The target was the S24/S26 family peptidase from Halioxenophilus aromaticivorans.

Target sequence: MIPLRLFKVTGESMLPSFRDGDYVLLWCWPKRFRVGQCVVVDHPDFGIIIKRVKQVNADLSLVLHGDNAKHSTNSERLGRLEKNAVVGLVIGKVGCP

Starting minibinder sequence: MSEEEELKEYFKEFVRLLEKYMNLKGISRKDIKKLARRVLKAFRKNMPNVSEKTAAKILVKQLKKMIKNGKKLKDETVQAYV

Predicted starting complex, target first:
Amino acid sequence: MIPLRLFKVTGESMLPSFRDGDYVLLWCWPKRFRVGQCVVVDHPDFGIIIKRVKQVNADLSLVLHGDNAKHSTNSERLGRLEKNAVVGLVIGKVGCP
Amino acid sequence: MSEEEELKEYFKEFVRLLEKYMNLKGISRKDIKKLARRVLKAFRKNMPNVSEKTAAKILVKQLKKMIKNGKKLKDETVQAYV
């Protein structure tokens, strides 16, 4: 089975990397995460959100941030995310049709 | 048929099947090819020691099976408000 999911982005917290209406393709079984990758997570407070990996901690939990500093929640408010909160790794995007 | 020619044929079929599986309107062929290459790369990271041709062949087989069973990518939403 190929572990792919497709999400439509709503909002501007990831500008300029992802625009409202973009589609992102996820790989749902990543082995490891690296700084600079984008992920979709199921956040306990904010729901299904897209963010960029700012830091990978020694316990493999993630510190995340949004690319649009003016319109994104800071990393402290997002908190550290456990690996099991990750829905998938963003591996590609297409623009709004 | 050479290995390079086989890879080209498997990749062409993979692109066609991926487009059908994603079921997105208005996506350019160029964009689908880009996504297909990224999927192939991600797949090969999970299966080291598999040639690019063999990986493409496996992906074609799996997509055919999934599409035959009526499966398509779900159209989901992710928030970028926070």
């Amino acid at each position: 089975m190929i572990p792919l999911r497709l999400f439509k982005v709503t909002g501007e917290s990831m500008l300029p990397s992802f625009r409202d209406g973009d589609y992102v393709l996820l790989w749902c079984w990543p082995k490891r995460f690296r700084v600079g990758q984008c992920v979709v997570v199921d956040h306990p407070d904010f729901g299904i959100i897209i963010k960029r990996v700012k830091q990978v901690n020694a316990d493999l939990s993630l510190v995340l941030h949004g690319d649009n500093a003016k319109h994104s929640t800071n990393s402290e408010r997002l908190g550290r995310l456990e690996k099991n909160a990750v829905v998938g790794l963003v591996i590609g995007k297409v623009g709004c049709p | 048929m050479s290995e390079e020619e086989e890879l080209k044929e498997y990749f062409k079929e993979f692109v066609r099947l991926l487009e059908k599986y994603m079921n997105l309107k208005g996506i350019s062929r160029k964009d689908i090819k880009k996504l297909a290459r990224r999927v192939l790369k991600a797949f090969r990271k999970n299966m080291p020691n598999v040639s690019e041709k063999t990986a493409a062949k496996i992906l074609v087989k799996q997509l055919k099976k999934m599409i035959k069973n009526g499966k398509k990518l779900k159209d989901e939403t992710v928030q970028a408000y926070v």

All structures and outcomes were computed, and none was measured by experiment.

## Trial 1: Q62L and V78A

According to the prediction, the Q62L/V78A variant bound worse than the starting design, which remained the template, the best design so far. Binder Val78, in the strand, had filled a hydrophobic site formed by target Phe7, Val9, Val40 and Ile48 to Ile50; alanine no longer reached Val9, Ile48 or Ile49. In helix 3, residue 62 left target Ile2 for Pro3 and Trp29. An underfilled site was a plausible cause, although neither substitution was isolated.

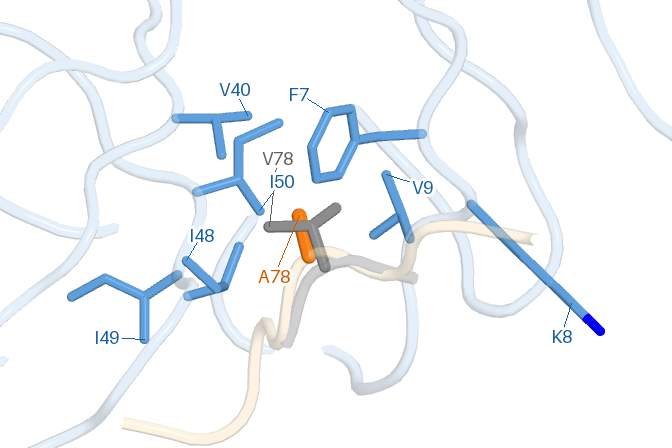
V78A beside target Phe7, Val40 and Ile50, with the old side chain gray, the new one orange and target residues blue. These views use one predicted model apiece and draw its polar contacts as dashes; the text follows the consensus of the predictions, so the two can differ.

## Trial 2: I27M and A80V

With I27M and A80V swapped in, the design became a far weaker predicted binder and could not be reliably placed on the target. Binder loop residue Ile27 had rested against target Val94, while strand residue Ala80 had hydrogen-bonded to the backbone of target Thr10, Glu12 and Ser13. Branched valine may have crowded this close pairing, though methionine could also have contributed.

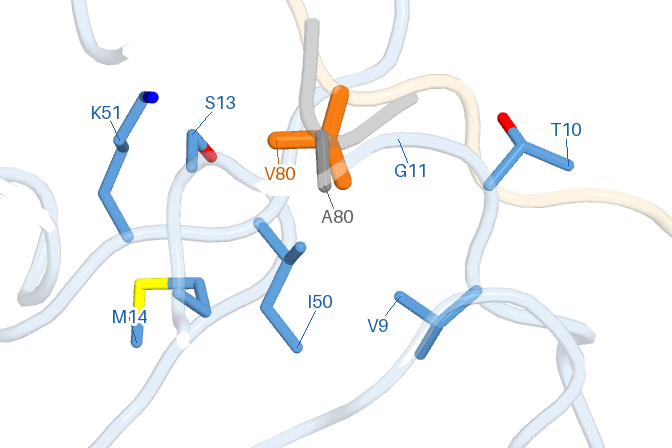
A80V near target Thr10, Gly11 and Ser13.

## Trial 3: F43Y and A80G

The pair F43Y and A80G outperformed the template in the calculation and was carried forward. In helix 2, Tyr43 preserved the aromatic contact that phenylalanine had made with target Trp27. Gly80 kept its backbone hydrogen bonds but lost the packing against target Gly11. Binder Thr77 also left target Thr10, and binder Gln79 lost its backbone pairing with target Ile50. These contacts did not explain the gain.

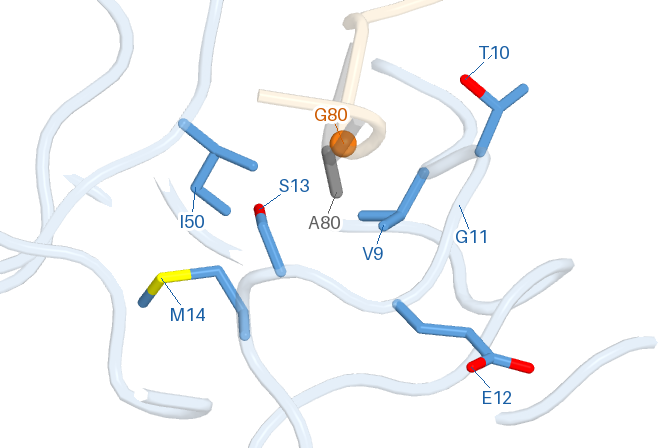
A80G beside target Thr10 to Ser13.

## Trial 4: L59F and K74M

The computed effect of L59F with K74M was strongly unfavorable for binding, leaving no dependable model of the complex. Leu59 in helix 3 had contacted target Ile2, whereas binder loop residue Lys74 had only grazed target Leu6. Phenylalanine may have been too bulky, but the two effects could not be separated.

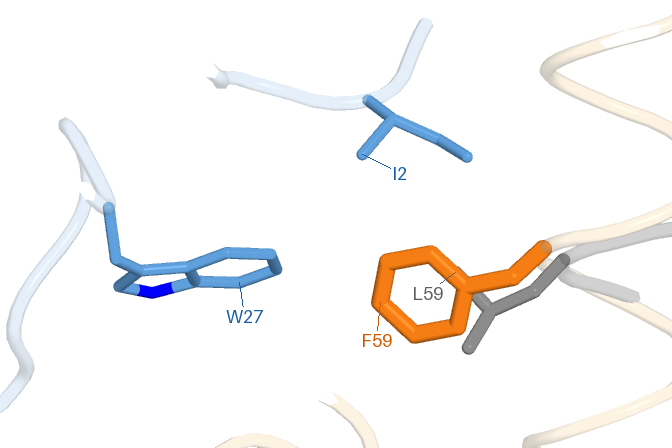
L59F, overlaid on the template's pose, near target Ile2 and Trp27.

## Trial 5: A42G

The A42G variant was predicted to bind far worse than the template, and its placement became uncertain. Ala42 in helix 2 had set its methyl group against target Trp27. Glycine removes that group and favors helices less, so both packing and helix stability may have suffered.

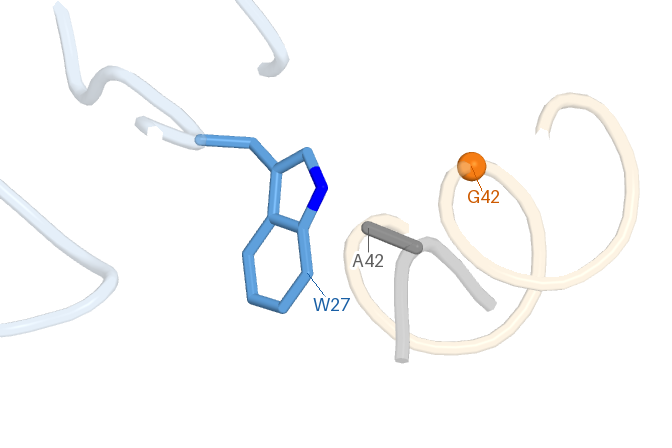
A42G opposite target Trp27.

## Trial 6: K34R

Introducing K34R gave a stronger predicted binder, which became the template. Lys34 in helix 2 had made no persistent contact, but arginine hydrogen-bonded to the backbone of target Lys93. Its longer reach and several hydrogen-bond donors probably suited this exposed stretch of strand.

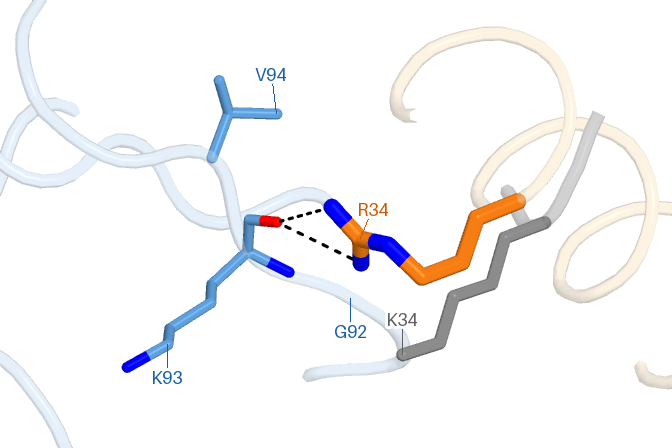
K34R beside target Gly92, Lys93 and Val94.

## Trial 7: L24I

In predicted binding, L24I roughly matched the template and was not retained. This binder loop residue kept its contacts with target Leu6 and Tyr23 but lost Val94, while binder Met22 gained target Leu25. One hydrophobic contact may have offset the other.

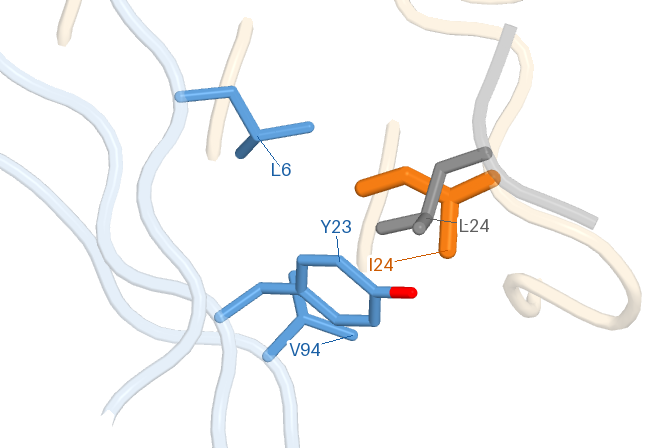
L24I among target Leu6, Tyr23 and Val94.

## Trial 8: V82I

The modelled effect of V82I was about neutral, and the template was unchanged. The binder's terminal residue kept its backbone hydrogen bonds to target Ser13 and Lys51 and its packing against target Phe46, exchanging target Ile49 for Thr73. The site appeared to accept either β-branched side chain.

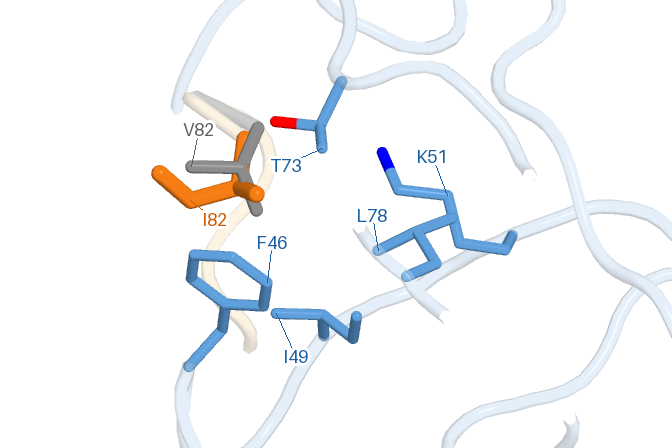
V82I near target Phe46, Ile49 and Thr73.

## Trial 9: Y81N

According to the prediction, the Y81N variant bound worse than the template. The ring of Tyr81, just beyond the binder's strand, had lain against target Thr10 and Gly11, whereas asparagine made only glancing contacts in that region. A broad ring probably covered the backbone exposed at glycine better than a small amide could.

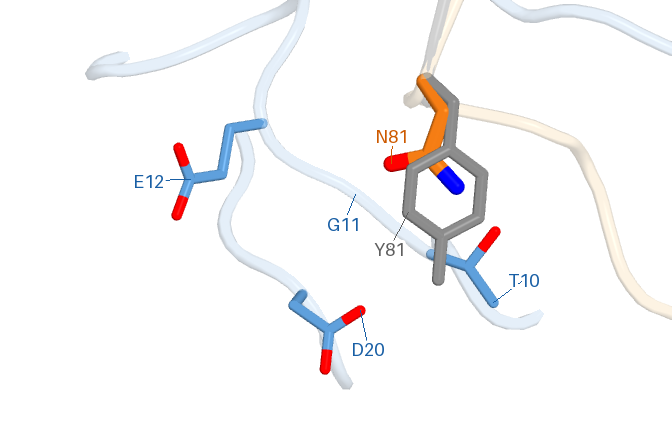
Y81N beside target Thr10, Gly11 and Glu12.

## Trial 10: E76D and V78Y

With E76D and V78Y in its strand, the design ended up a far weaker predicted binder. Asp76 retained the salt bridge to target Arg5 but lost backbone pairing with Leu6 and Lys8 and packing against Phe7. Tyr78 reached target Val87 but gave up Val9, Thr10, Val40, Ile49 and Ile50, and binder Gln79 no longer paired with target Ile48. An oversized ring, a shortened acid or both may have pulled the strand out of position.

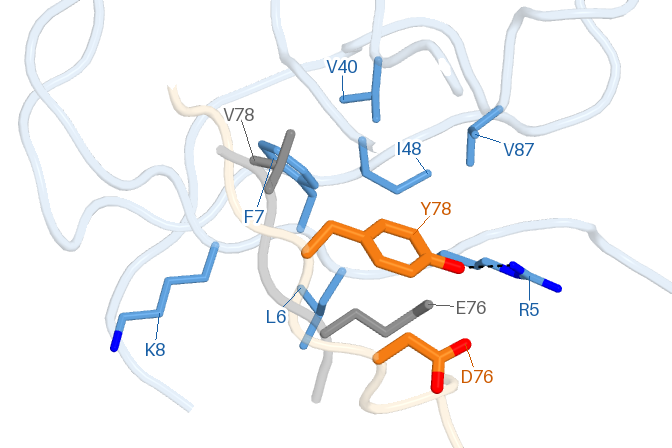
E76D and V78Y near target Arg5, Phe7, Ile48 and Val87.

## Trial 11: I27V and G80A

The combination of I27V and G80A stood about level with the template in the calculation and was not kept. Binder Val27 still reached target Val94, and Ala80 recovered the contact with target Gly11 without altering its backbone bonds. Both sites seemed to tolerate a one-carbon change, unless opposing effects cancelled.

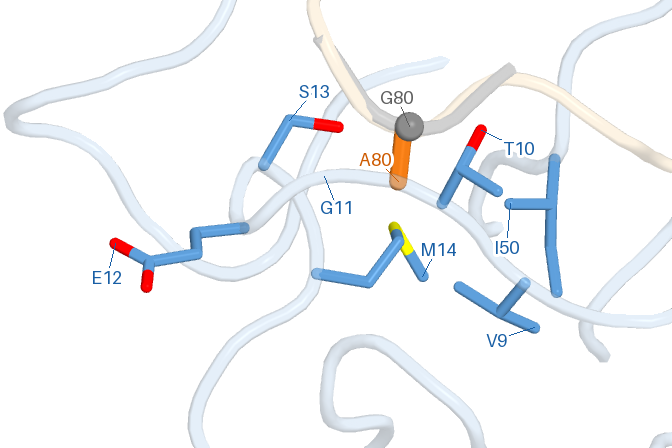
G80A near target Thr10, Gly11 and Ser13.

## Trial 12: L35R and V78K

Together, L35R and V78K were highly unfavorable for predicted binding, and no credible bound arrangement emerged. Leu35 in helix 2 had packed against target Leu25, Gly92 and Val94, and binder Val78 had occupied the site around target Phe7. Both substitutions put a charge into nonpolar surroundings, where shedding water was probably costly.

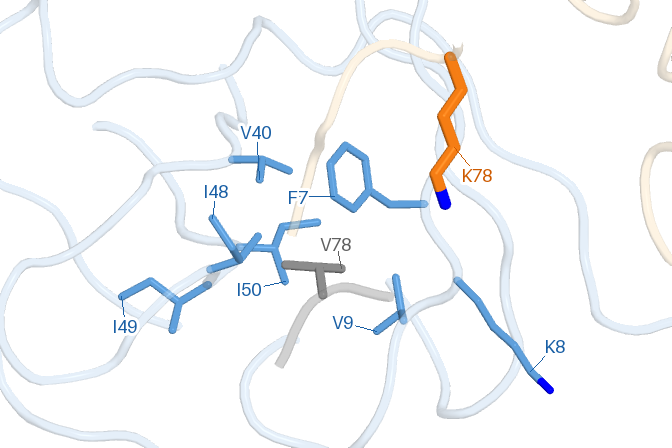
V78K, overlaid on the template's pose, among target Phe7, Val40 and Ile50.

## Trial 13: Q62H and Q79M

The Q62H/Q79M variant was expected to bind less well than the template. Binder His62 stayed against target Ile2 and added a hydrogen bond to the backbone of target Met1, while Met79 in the strand kept the pairing with target Ile48. With nothing lost, the contacts left the decline unexplained.

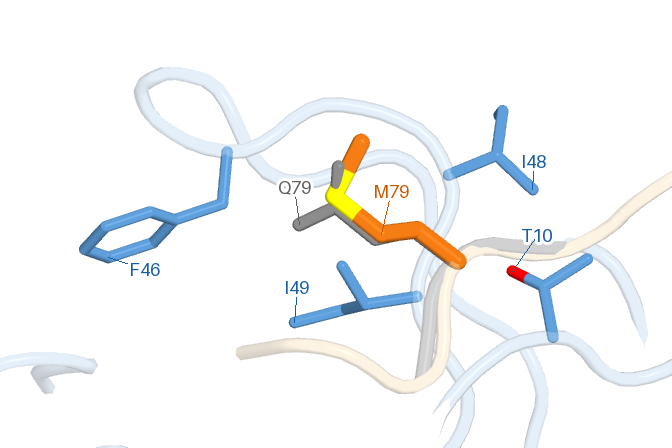
Q79M beside target Phe46, Ile48 and Ile49.

## Trial 14: N46R and V82L

Swapping in N46R and V82L produced a weaker predicted binder. In helix 2, Arg46 lay against target Trp29 and Lys31, giving up asparagine's contact with Trp27 and its hydrogen bond to the Trp29 backbone. Binder Leu82 kept its backbone bonds but left target Phe46 and Ile49. Leucine may have fitted less well than the β-branched residues, although the losses at either position could account for the result.

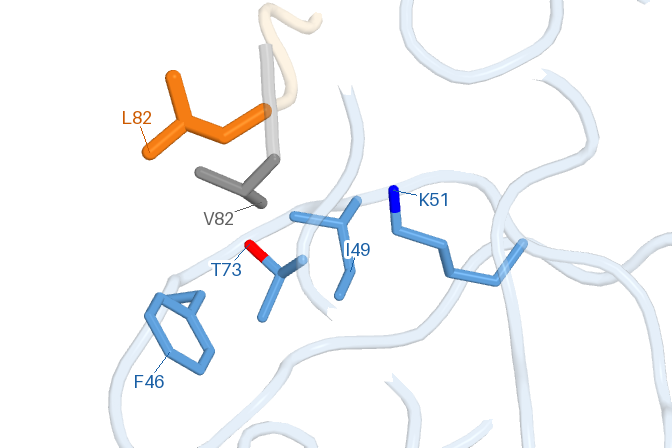
V82L near target Phe46, Ile49 and Lys51.

## Trial 15: A42M and M66V

The pair A42M and M66V underperformed the template in modelled binding. Binder Met42 contacted target Trp27 and Ile91, as alanine had in the template. In helix 3, Val66 lost methionine's contacts with target Met1 and Ile2, and binder Leu59 also left Ile2. A looser hold on the target's amino terminus was one possible cause, and crowding at position 42 another.

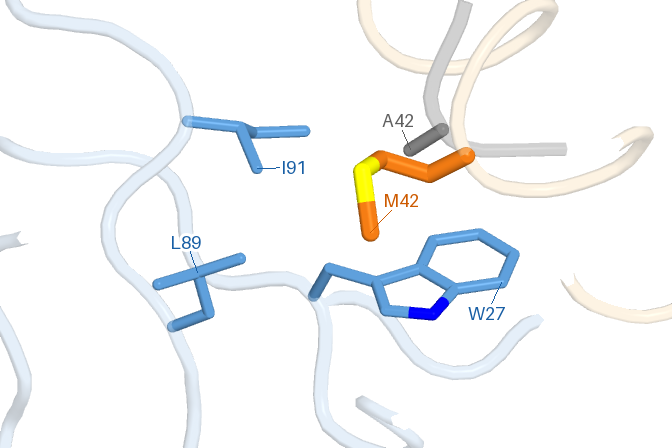
A42M beside target Trp27, Leu89 and Ile91.

## Trial 16: G26Y and Q62F

The predicted effect of G26Y with Q62F was roughly neutral, and neither was retained. In the binder's loop, Tyr26 reached target Pro97, where glycine had made no lasting contact. Binder Phe62 stayed against target Ile2, but binder Met66 lost target Met1 and Ile2, so gains and losses may have balanced.

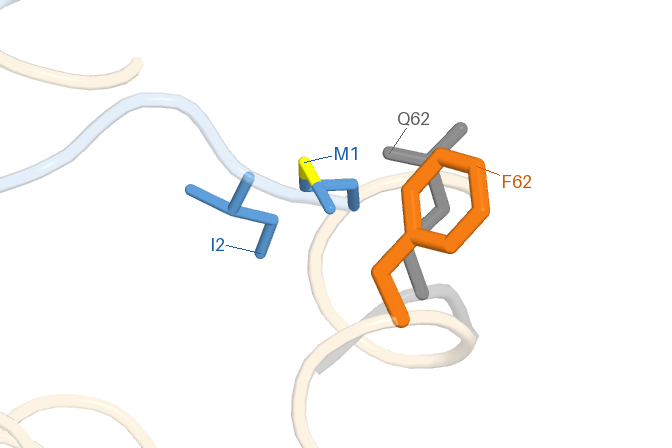
Q62F near target Met1 and Ile2.

## Trial 17: V78H

According to the calculation, the V78H variant bound worse than the template. Histidine added hydrogen bonds to the backbone of target Ile48, Ile49 and Ile50 but lost packing against Val9 and Val40. Although new backbone bonds formed nearby, binder Gln79 and Gly80 lost their pairing with target Ile48 and Glu12, respectively. The polar contacts apparently did not compensate for valine's close hydrophobic fit.

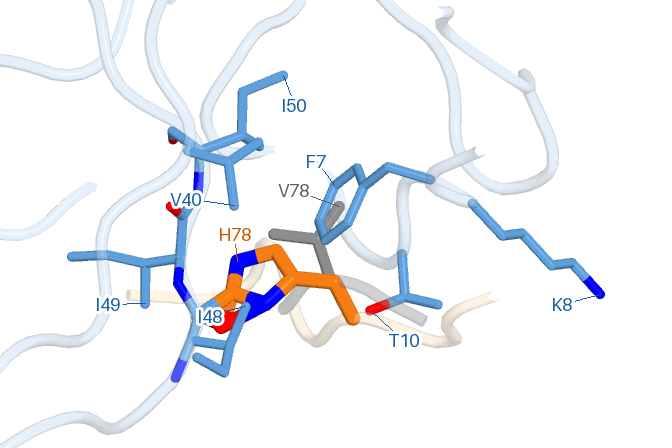
V78H among target Phe7, Val40 and Ile48 to Ile50.

## Trial 18: Q79N and G80A

With Q79N and G80A, the design became a stronger predicted binder and replaced the template. Asn79 kept the pairing with target Ile48, added pairing with Ile50 and packed against Ile49, while Ala80 regained target Gly11. The shorter amide may have let the strand settle more closely. G80A had brought no gain alongside I27V, which hinted at a role for Asn79, but Q79N was never tested alone.

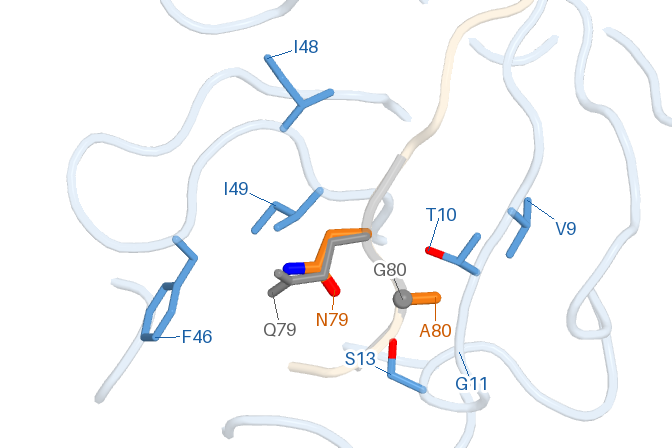
Q79N and G80A near target Gly11, Ile48 and Ile49.

## Trial 19: L35I and V39F

Set against the template, L35I with V39F fell far short in predicted binding. In helix 2, Ile35 kept target Leu25 and Val94 but lost Gly92, while Phe39 contacted target Leu25 as well as Leu4. Despite some new contacts elsewhere, binder Arg34 lost its bond to target Lys93, and binder Leu24 left target Tyr23 and Val94. The added bulk and altered branching may have shifted the helix.

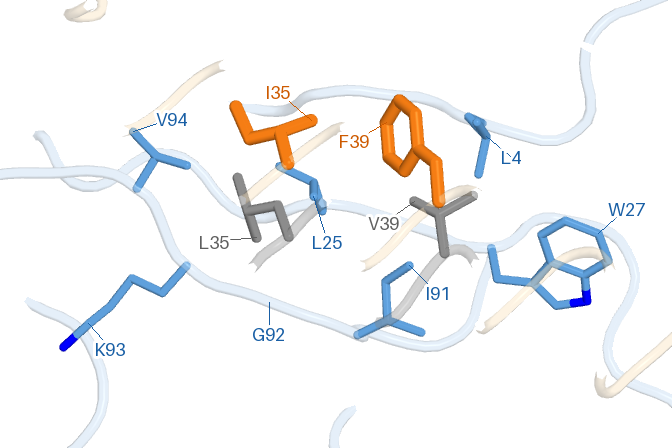
L35I and V39F facing target Leu4, Leu25, Gly92 and Val94.

## The best design and the target's preferences

The best design came from trial 18. It differed from the start by K34R, F43Y and Q79N, position 80 having returned to alanine, and was predicted to bind far better.

Final sequence: MSEEEELKEYFKEFVRLLEKYMNLKGISRKDIKRLARRVLKAYRKNMPNVSEKTAAKILVKQLKKMIKNGKKLKDETVNAYV

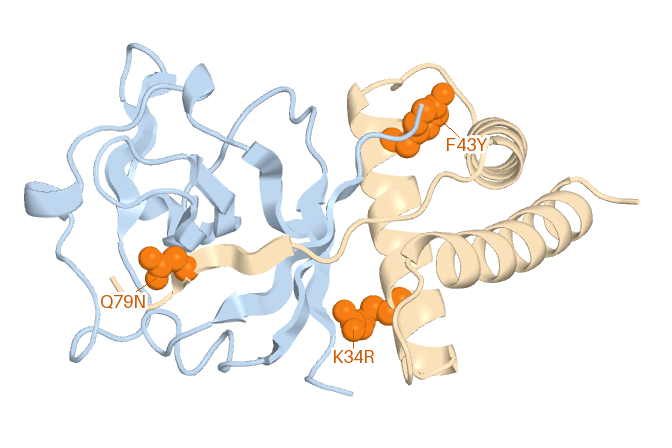
The final complex, with the target pale blue, the binder pale orange and side chains that differ from the start as orange spheres.

The predictions favored a binder strand, at residues 76 to 80, that paired with the target's backbone along Leu6 to Ser13 and at Ile48 and Ile50. Its preferred form had glutamate at 76 opposite target Arg5, compact hydrophobic valine at 78, asparagine at 79 and a small residue at 80. Beyond the strand, tyrosine suited position 81, and valine or isoleucine suited 82.

The helices and a loop supplied a second, largely hydrophobic surface. In the favored arrangement, binder Leu24, Ile27 and Leu35 gathered around target Val94, binder Val39 met target Leu4, and binder Ala42, Tyr43 and Asn46 covered target Trp27. Helix 3 held the target's amino terminus through residues including Leu59 and Met66, while binder Arg34 and Arg38 bonded to the backbone of target Lys93 and Ile91.

The predictions argued against glycine at binder position 42, histidine at 78 and asparagine at 81. With less certainty, because the substitutions came in pairs, they also disfavored alanine or tyrosine at 78, charge at 35 or 78, added bulk at 39, 59 or 80, and a shorter side chain at 66.